User: A tyrosine, one of two side by side on a helix, stands out in this site on a land plant's armadillo repeat-containing protein. I have the target and a 65-residue minibinder.

Target: MFSNEGRQKERTGKYGTPRVEYLQELVTEFQQTVSEEAKEQIVAHLANFGYDPLNYEYLRQLHVLDLFLDCLTEPNEKLVEFGVGGISNCCPDPANAAAIVSSGGIPLLVSCLSSAVENTVLSTITSLYYLCTPSTSKEILDPLVVEAIRGFANSDANCRSRNVARAFIEKFVDGRRLCSK

Starting binder: MYEEEVRKFIEELFDYYKDGDLQNEAPAYMILLEQYLRKELPDLTDEEVAELVAIGREIAIELLQ

How do they meet?

Model: That tyrosine is the target's Tyr129, next to Tyr130. The binder lays its second helix across them, reaching from the target's Asn48 to Glu170, while its first helix touches Arg160 and its third meets Tyr51 and Pro53. Every structure and binding verdict here comes from computation, not measurement.

User: Predict the consequence of the binder swap Q35H for target engagement.

Model: Probably stronger engagement. Like the glutamine, His35 rests on the target's Ala167 and hydrogen-bonds to Glu170, but it also packs against Glu170. Elsewhere, the binder's Ile31 gains contact with Val164, and its Asp46 forms a salt bridge with Arg177, although its Arg38 nears that same positive charge. The ring may seat this end more snugly. This becomes the running best.

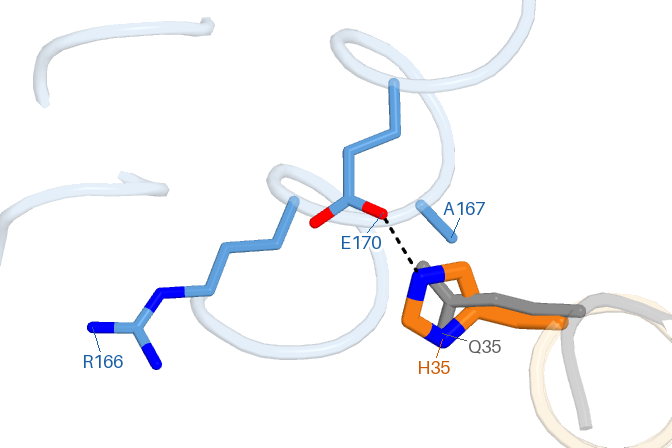
Q35H beside the target's Ala167 and Glu170, with the old side chain gray, the new one orange and target residues blue. These views use one predicted model apiece and draw its polar contacts as dashes; the description keeps to bonds found in a majority of the models.

User: Does E25L weaken or strengthen binding?

Model: It weakens predicted binding. The binder's Glu25 touches the target's Leu122 and forms a salt bridge with Arg160. Leucine keeps only the Leu122 contact, so the lost charge pairing is the likely cost. Glu25 stays.

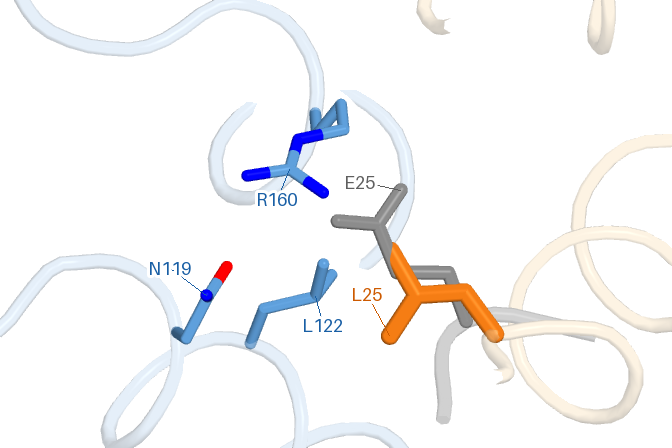
E25L near the target's Leu122 and Arg160.

User: Y17E, M30I, I31Y and R38E together: keep or toss?

Model: Toss; predicted binding is far worse, with no reliable placement on the target. In the running best, the binder's Tyr17 leans on Arg160, Met30 grazes Tyr51 and Tyr130, Ile31 nestles among Thr126, Tyr129, Tyr130 and Val164, and Arg38 lies by Arg177. Tyrosine might crowd the space around position 31, but this step cannot single out a swap.

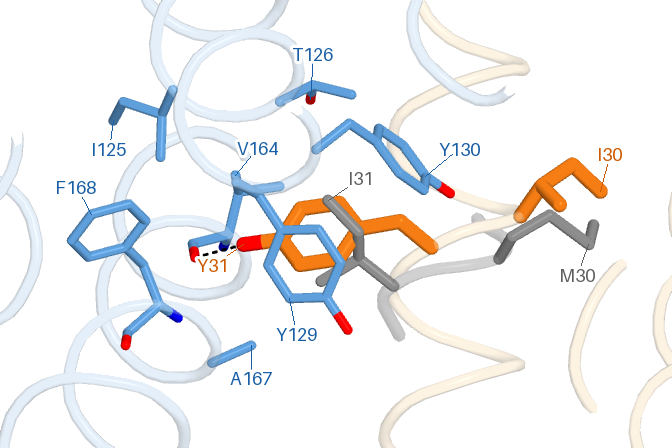
I31Y and M30I near the target's Thr126, Tyr129, Tyr130 and Val164.

User: Does I31S improve complementarity at the interface?

Model: No, predicted binding worsens greatly, and the binder has no dependable pose. Isoleucine fills a largely nonpolar hollow between the target's paired tyrosines, Thr126 and Val164. Small, polar serine presumably leaves it unfilled. Ile31 stays.

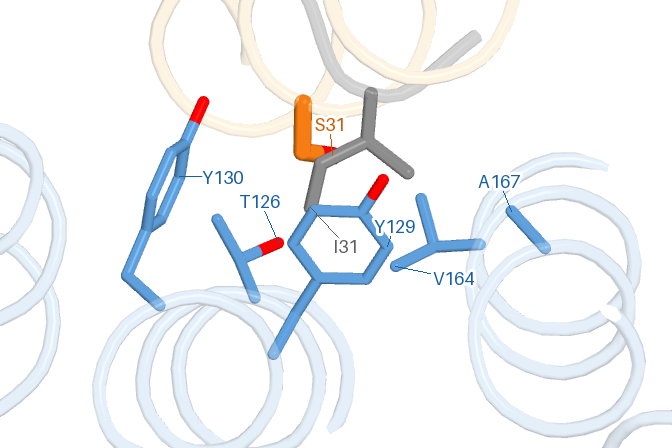
I31S among the target's Thr126, Tyr129, Tyr130 and Val164.

User: What do M30R, L32H, E58I and I61P together do to engagement?

Model: Probably much weaker engagement, again without a trustworthy pose. The binder's Leu32 ordinarily sits on Asn163 and Val164, and Ile61 on Tyr51, Asp52 and Pro53; Met30 and Glu58 make little or no contact. Proline could disrupt the third helix, and histidine may suit Val164 poorly, but their effects are inseparable. The set is dropped.

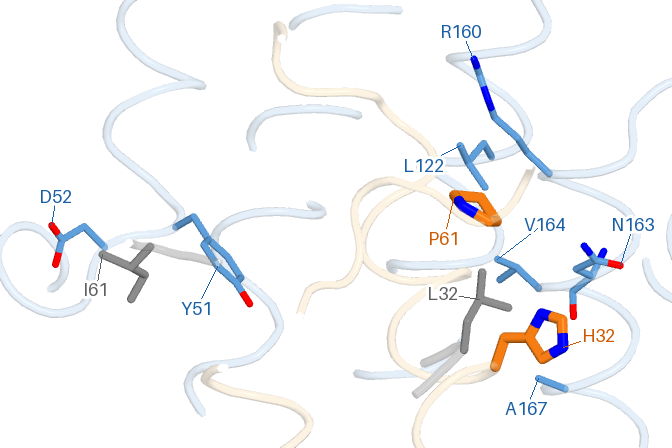
I61P and L32H, laid onto the earlier design's pose, near the target's Tyr51, Asp52, Asn163 and Val164.

User: Does I31W strengthen or weaken binding?

Model: It weakens binding sharply in the prediction, leaving no credible docked arrangement. Tryptophan is hydrophobic but probably too bulky for isoleucine's place against the target's Tyr129 and Tyr130. Taken with serine, it suggests that fit matters as well as greasiness. Ile31 remains.

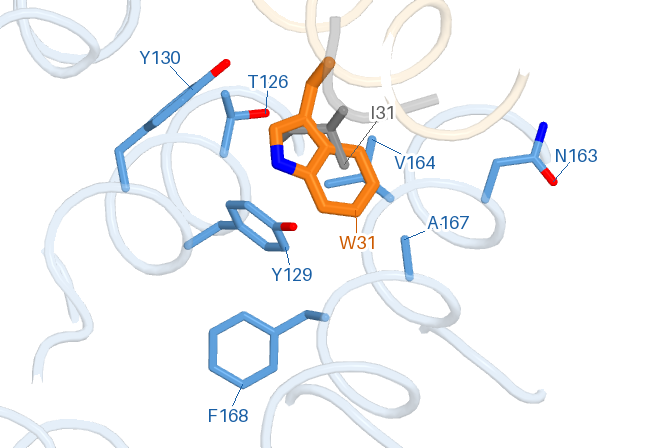
I31W beside the target's Tyr129, Tyr130 and Val164.

User: E58Q: keep or toss, binding-wise?

Model: Either; predicted binding is about the same. Neither side chain makes lasting contact with the target from this spot on the third helix, which would explain why removing the charge matters little. The running best retains Glu58.

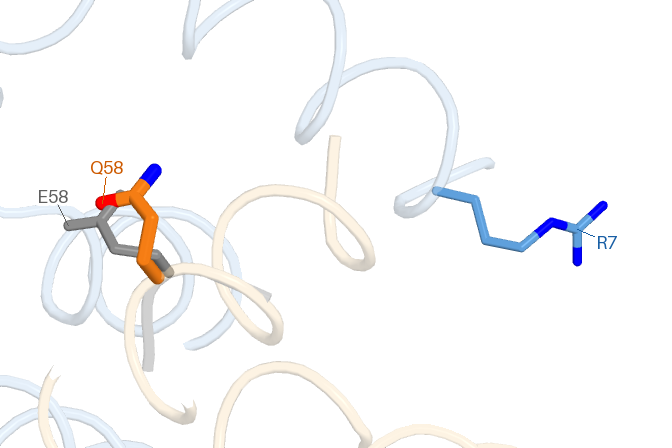
E58Q with the target's Arg7.

User: Does Q23V make the interface more complementary?

Model: No, predicted binding is essentially unchanged. The binder's Gln23 packs against the target's Asn48, hydrogen-bonds to that residue's backbone, and uses its own backbone to bond with Asn89. Valine retains just the packing, so those bonds seem dispensable here. Gln23 stays.

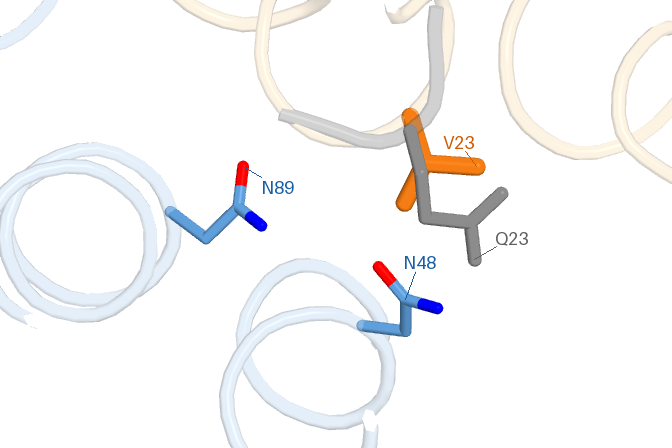
Q23V beside the target's Asn48 and Asn89.

User: Predict the effect of H35Y on engagement.

Model: Probably weaker engagement. Tyrosine lies against the target's Arg166 and Ala167, giving up histidine's packing and hydrogen bond with Glu170. The pose shifts, and the binder's Asn24 leaves Gly85. The larger ring apparently cannot pair with Glu170 as histidine does, so His35 stays.

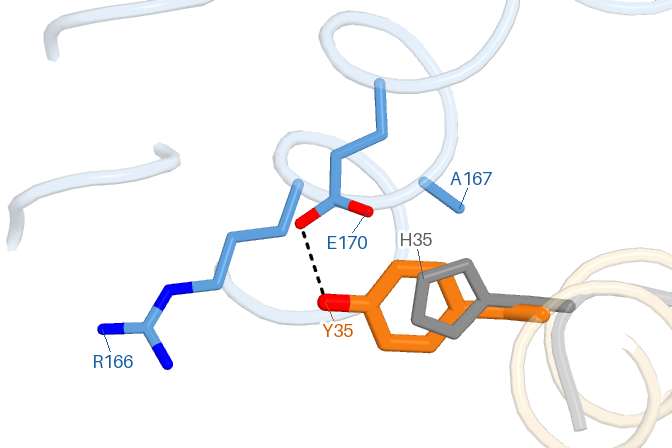
H35Y near the target's Arg166, Ala167 and Glu170.

User: Is binding weaker or stronger with E34L?

Model: Weaker, as modelled. The binder's Glu34 hydrogen-bonds to the target's Tyr129 and forms a salt bridge with Lys171. Leucine can do neither and only brushes Tyr129, while Ile31 loses touch with Val164. The hollow's rim seems to call for a polar partner, and Glu34 is retained.

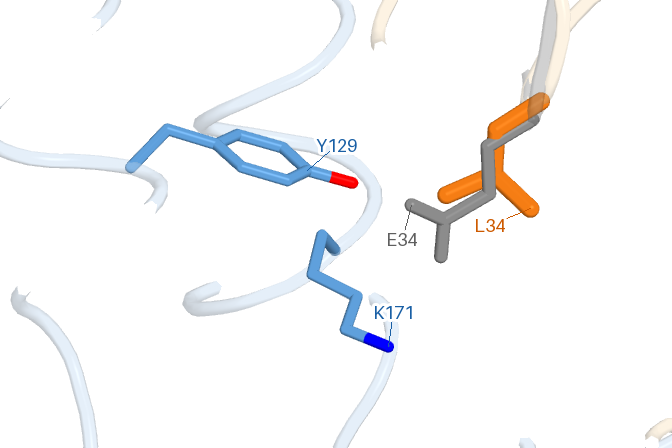
E34L beside the target's Tyr129 and Lys171.

User: Keep or toss L32Y?

Model: Toss; predicted binding worsens. Tyrosine preserves leucine's packing on the target's Asn163 and Val164 and adds a hydrogen bond to the backbone of Arg160. The contacts don't explain the decline, but they show that an extra bond need not be a gain.

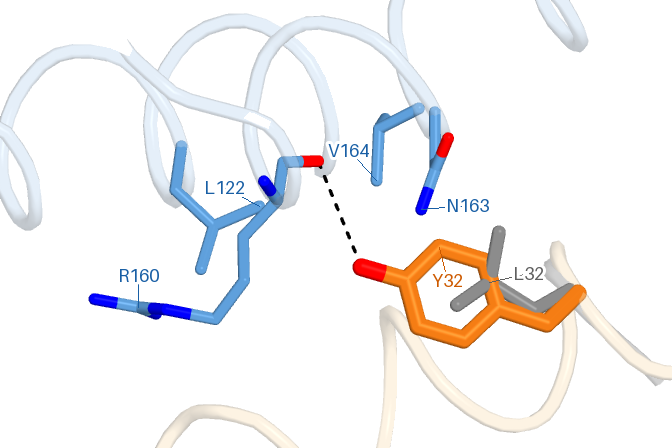
L32Y near the target's Arg160, Asn163 and Val164.

User: Do D21N, Q23R, M30I and I61V together improve complementarity?

Model: Yes, predicted binding improves. The binder's Arg23 keeps the Asn48 packing and the backbone bond to Asn89, drops the bond to Asn48, and gains a salt bridge with Glu10 and packing on Tyr51. Position 21 moves from grazing Asn119 to grazing Asn48, Ile30 skims only Tyr130, and Val61 holds the patch around Pro53 more loosely. The binder's Ala26 and Pro27 also leave Tyr51, and Glu25 leaves Leu122.

Arginine's long reach to a negative charge is a plausible reason for the gain, though no variant isolates it. All four swaps enter the running best.

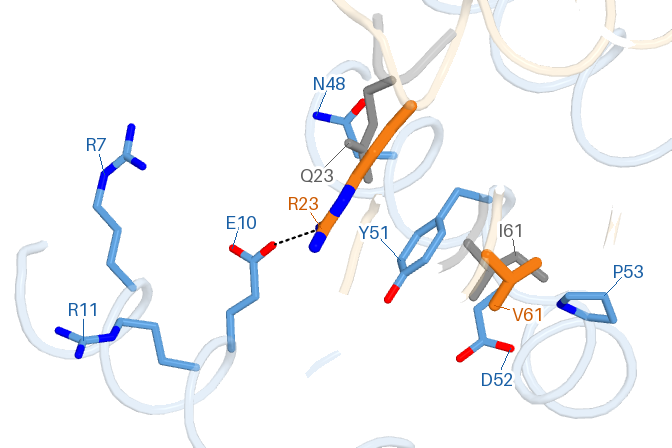
Q23R and I61V near the target's Glu10, Asn48, Tyr51 and Pro53.

User: What happens to engagement with Y17L, I31P, H35D and Q65M?

Model: It probably becomes far weaker, and no convincing pose emerges. Proline replaces the hollow-filling Ile31 and may distort its helix, while aspartate would bring a like charge toward the target's Glu170. The binder also gives up Tyr17, which rests on Arg160, and Gln65, which hardly reaches Tyr51. Blame cannot be divided, and none is kept.

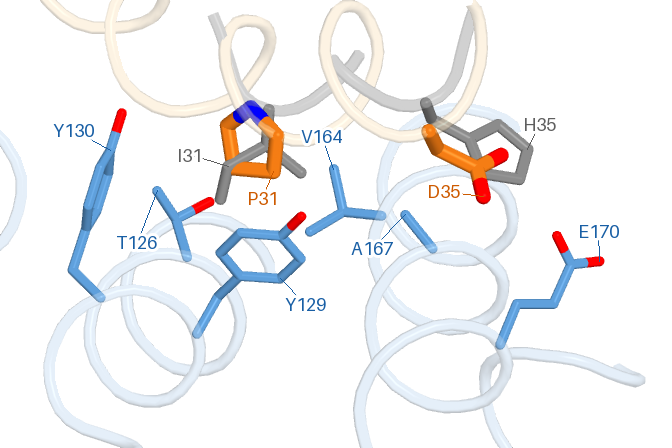
I31P and H35D near the target's Tyr129, Tyr130, Ala167 and Glu170.

User: Do L32H, E34M, R57I and Q65W weaken or strengthen binding?

Model: They are predicted to weaken it greatly, leaving the binder's position uncertain. Methionine cannot reproduce Glu34's salt bridge with the target's Lys171. The other swaps replace Leu32 on Asn163 and Val164, Arg57 on Pro92, and Gln65 near Tyr51. Several losses may add up; the running best stands.

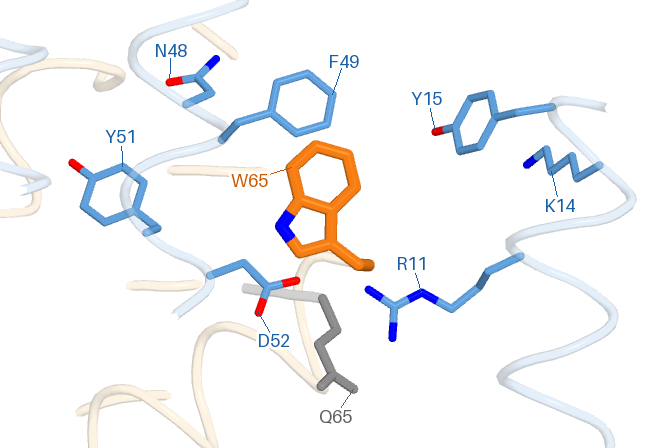
Q65W near the target's Asn48, Phe49 and Tyr51.

User: L64V: keep or toss?

Model: Toss; predicted binding is far worse. Both side chains pack on the target's Tyr51. Elsewhere, the binder's Arg23 loses its backbone bond to Asn89 and Glu25 regains Leu122. These modest changes don't account for so large a drop, though valine's shorter reach and poorer helix propensity might contribute.

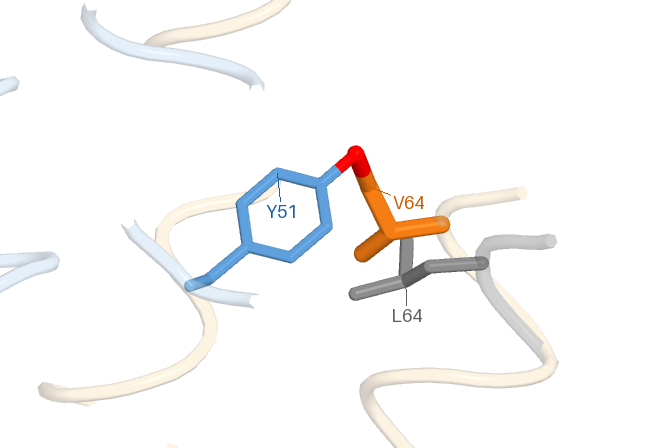
L64V beside the target's Tyr51.

User: Is complementarity better with Y17F, N24D, E25Q and L64V?

Model: No, computed binding is much worse. The binder's Phe17 still rests on Arg160, but Gln25 loses the salt bridge to it. Asp24 gives up Gly85 and bonds to Asn89 through its backbone, Val64 slips off Tyr51, and Glu34 loses its bond to Tyr129. L64V alone already causes a large drop, so the others' share is unclear. All are discarded.

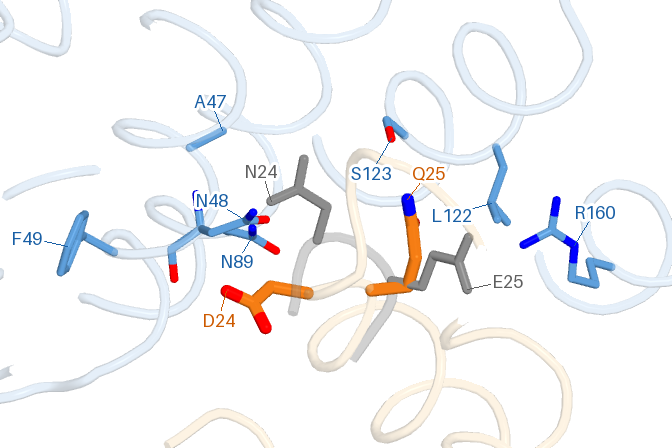
N24D and E25Q near the target's Asn89, Leu122 and Arg160.

User: Predict how I31T affects engagement.

Model: Probably far weaker engagement. Threonine still touches the target's Tyr129 and Tyr130 but no longer reaches Thr126 or Val164. The binder's Asn24 also leaves Gly85, while Tyr17 gains a hydrogen bond to Asn163. Threonine branches like isoleucine, yet seems too short and polar to fill the hollow. Ile31 stays.

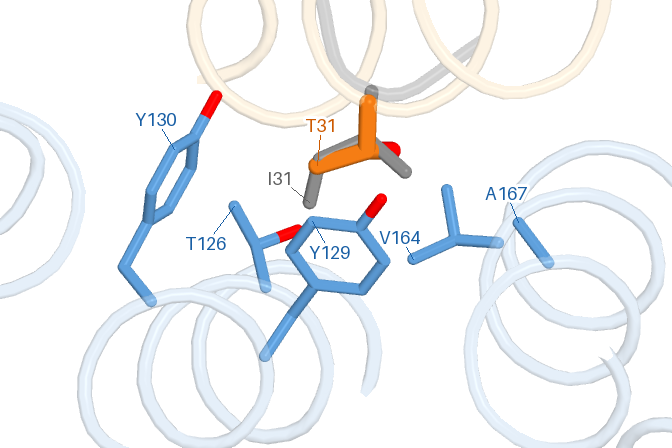
I31T among the target's Thr126, Tyr129, Tyr130 and Val164.

User: Do N21D, H35K, L41I and V61I strengthen or weaken binding?

Model: They weaken it substantially, by prediction. The binder's Lys35 keeps histidine's packing and forms a salt bridge with Glu170, and Ile61 settles on Pro53. Asp21 loses its light touch on Asn48, and position 41 stays off the target. Ile31 loses Val164, which may matter, but the contacts give no clear explanation. The set is not carried forward.

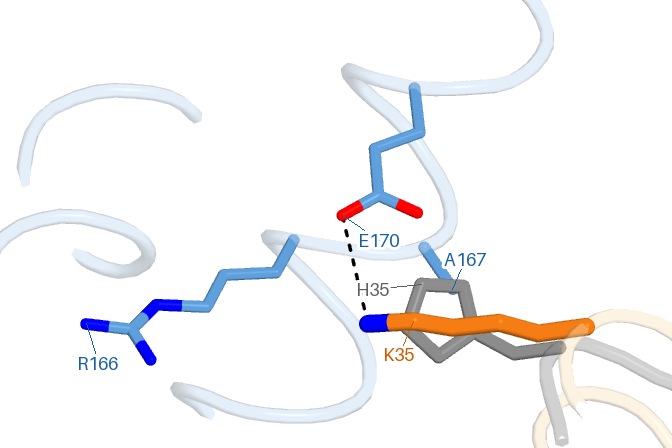
H35K beside the target's Arg166, Ala167 and Glu170.

User: Which design is best overall, and what does this target want?

Model: The best carries Q35H plus D21N, Q23R, M30I and I61V. It is predicted to bind far better than the start, with a confidently modelled interface.

Final binder: MYEEEVRKFIEELFDYYKDGNLRNEAPAYIILLEHYLRKELPDLTDEEVAELVAIGREIAVELLQ

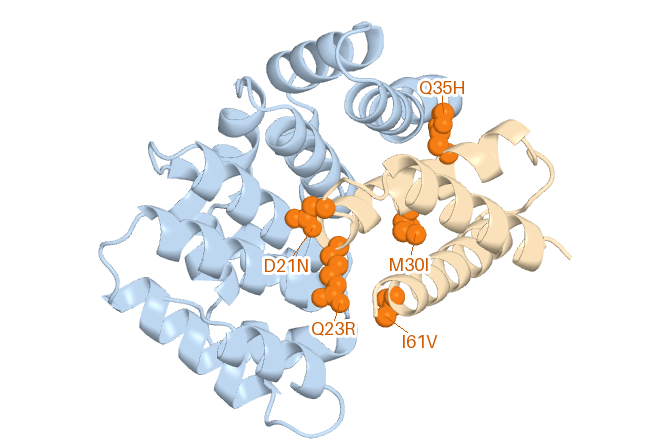
The final complex, with the target pale blue, the binder pale orange and side chains that differ from the start as orange spheres.

The predictions favor a second helix centered on a medium-sized hydrophobic side chain: Ile31, against the target's Thr126, Tyr129, Tyr130 and Val164. Beside it, they prefer leucine to tyrosine at binder position 32.

Around that core, they favor matched polar partners: the binder's Glu25 for Arg160, Glu34 for Tyr129 and Lys171, and His35 for Glu170. Arg23 reaching Glu10 belongs to a favorable set, although its own contribution is untested. On the third helix, they favor Leu64 against Tyr51, while position 58 tolerates losing its charge.

They argue against smaller polar or bulky aromatic residues at 31, leucine in place of either salt-bridging glutamate, tyrosine at 35 and valine at 64.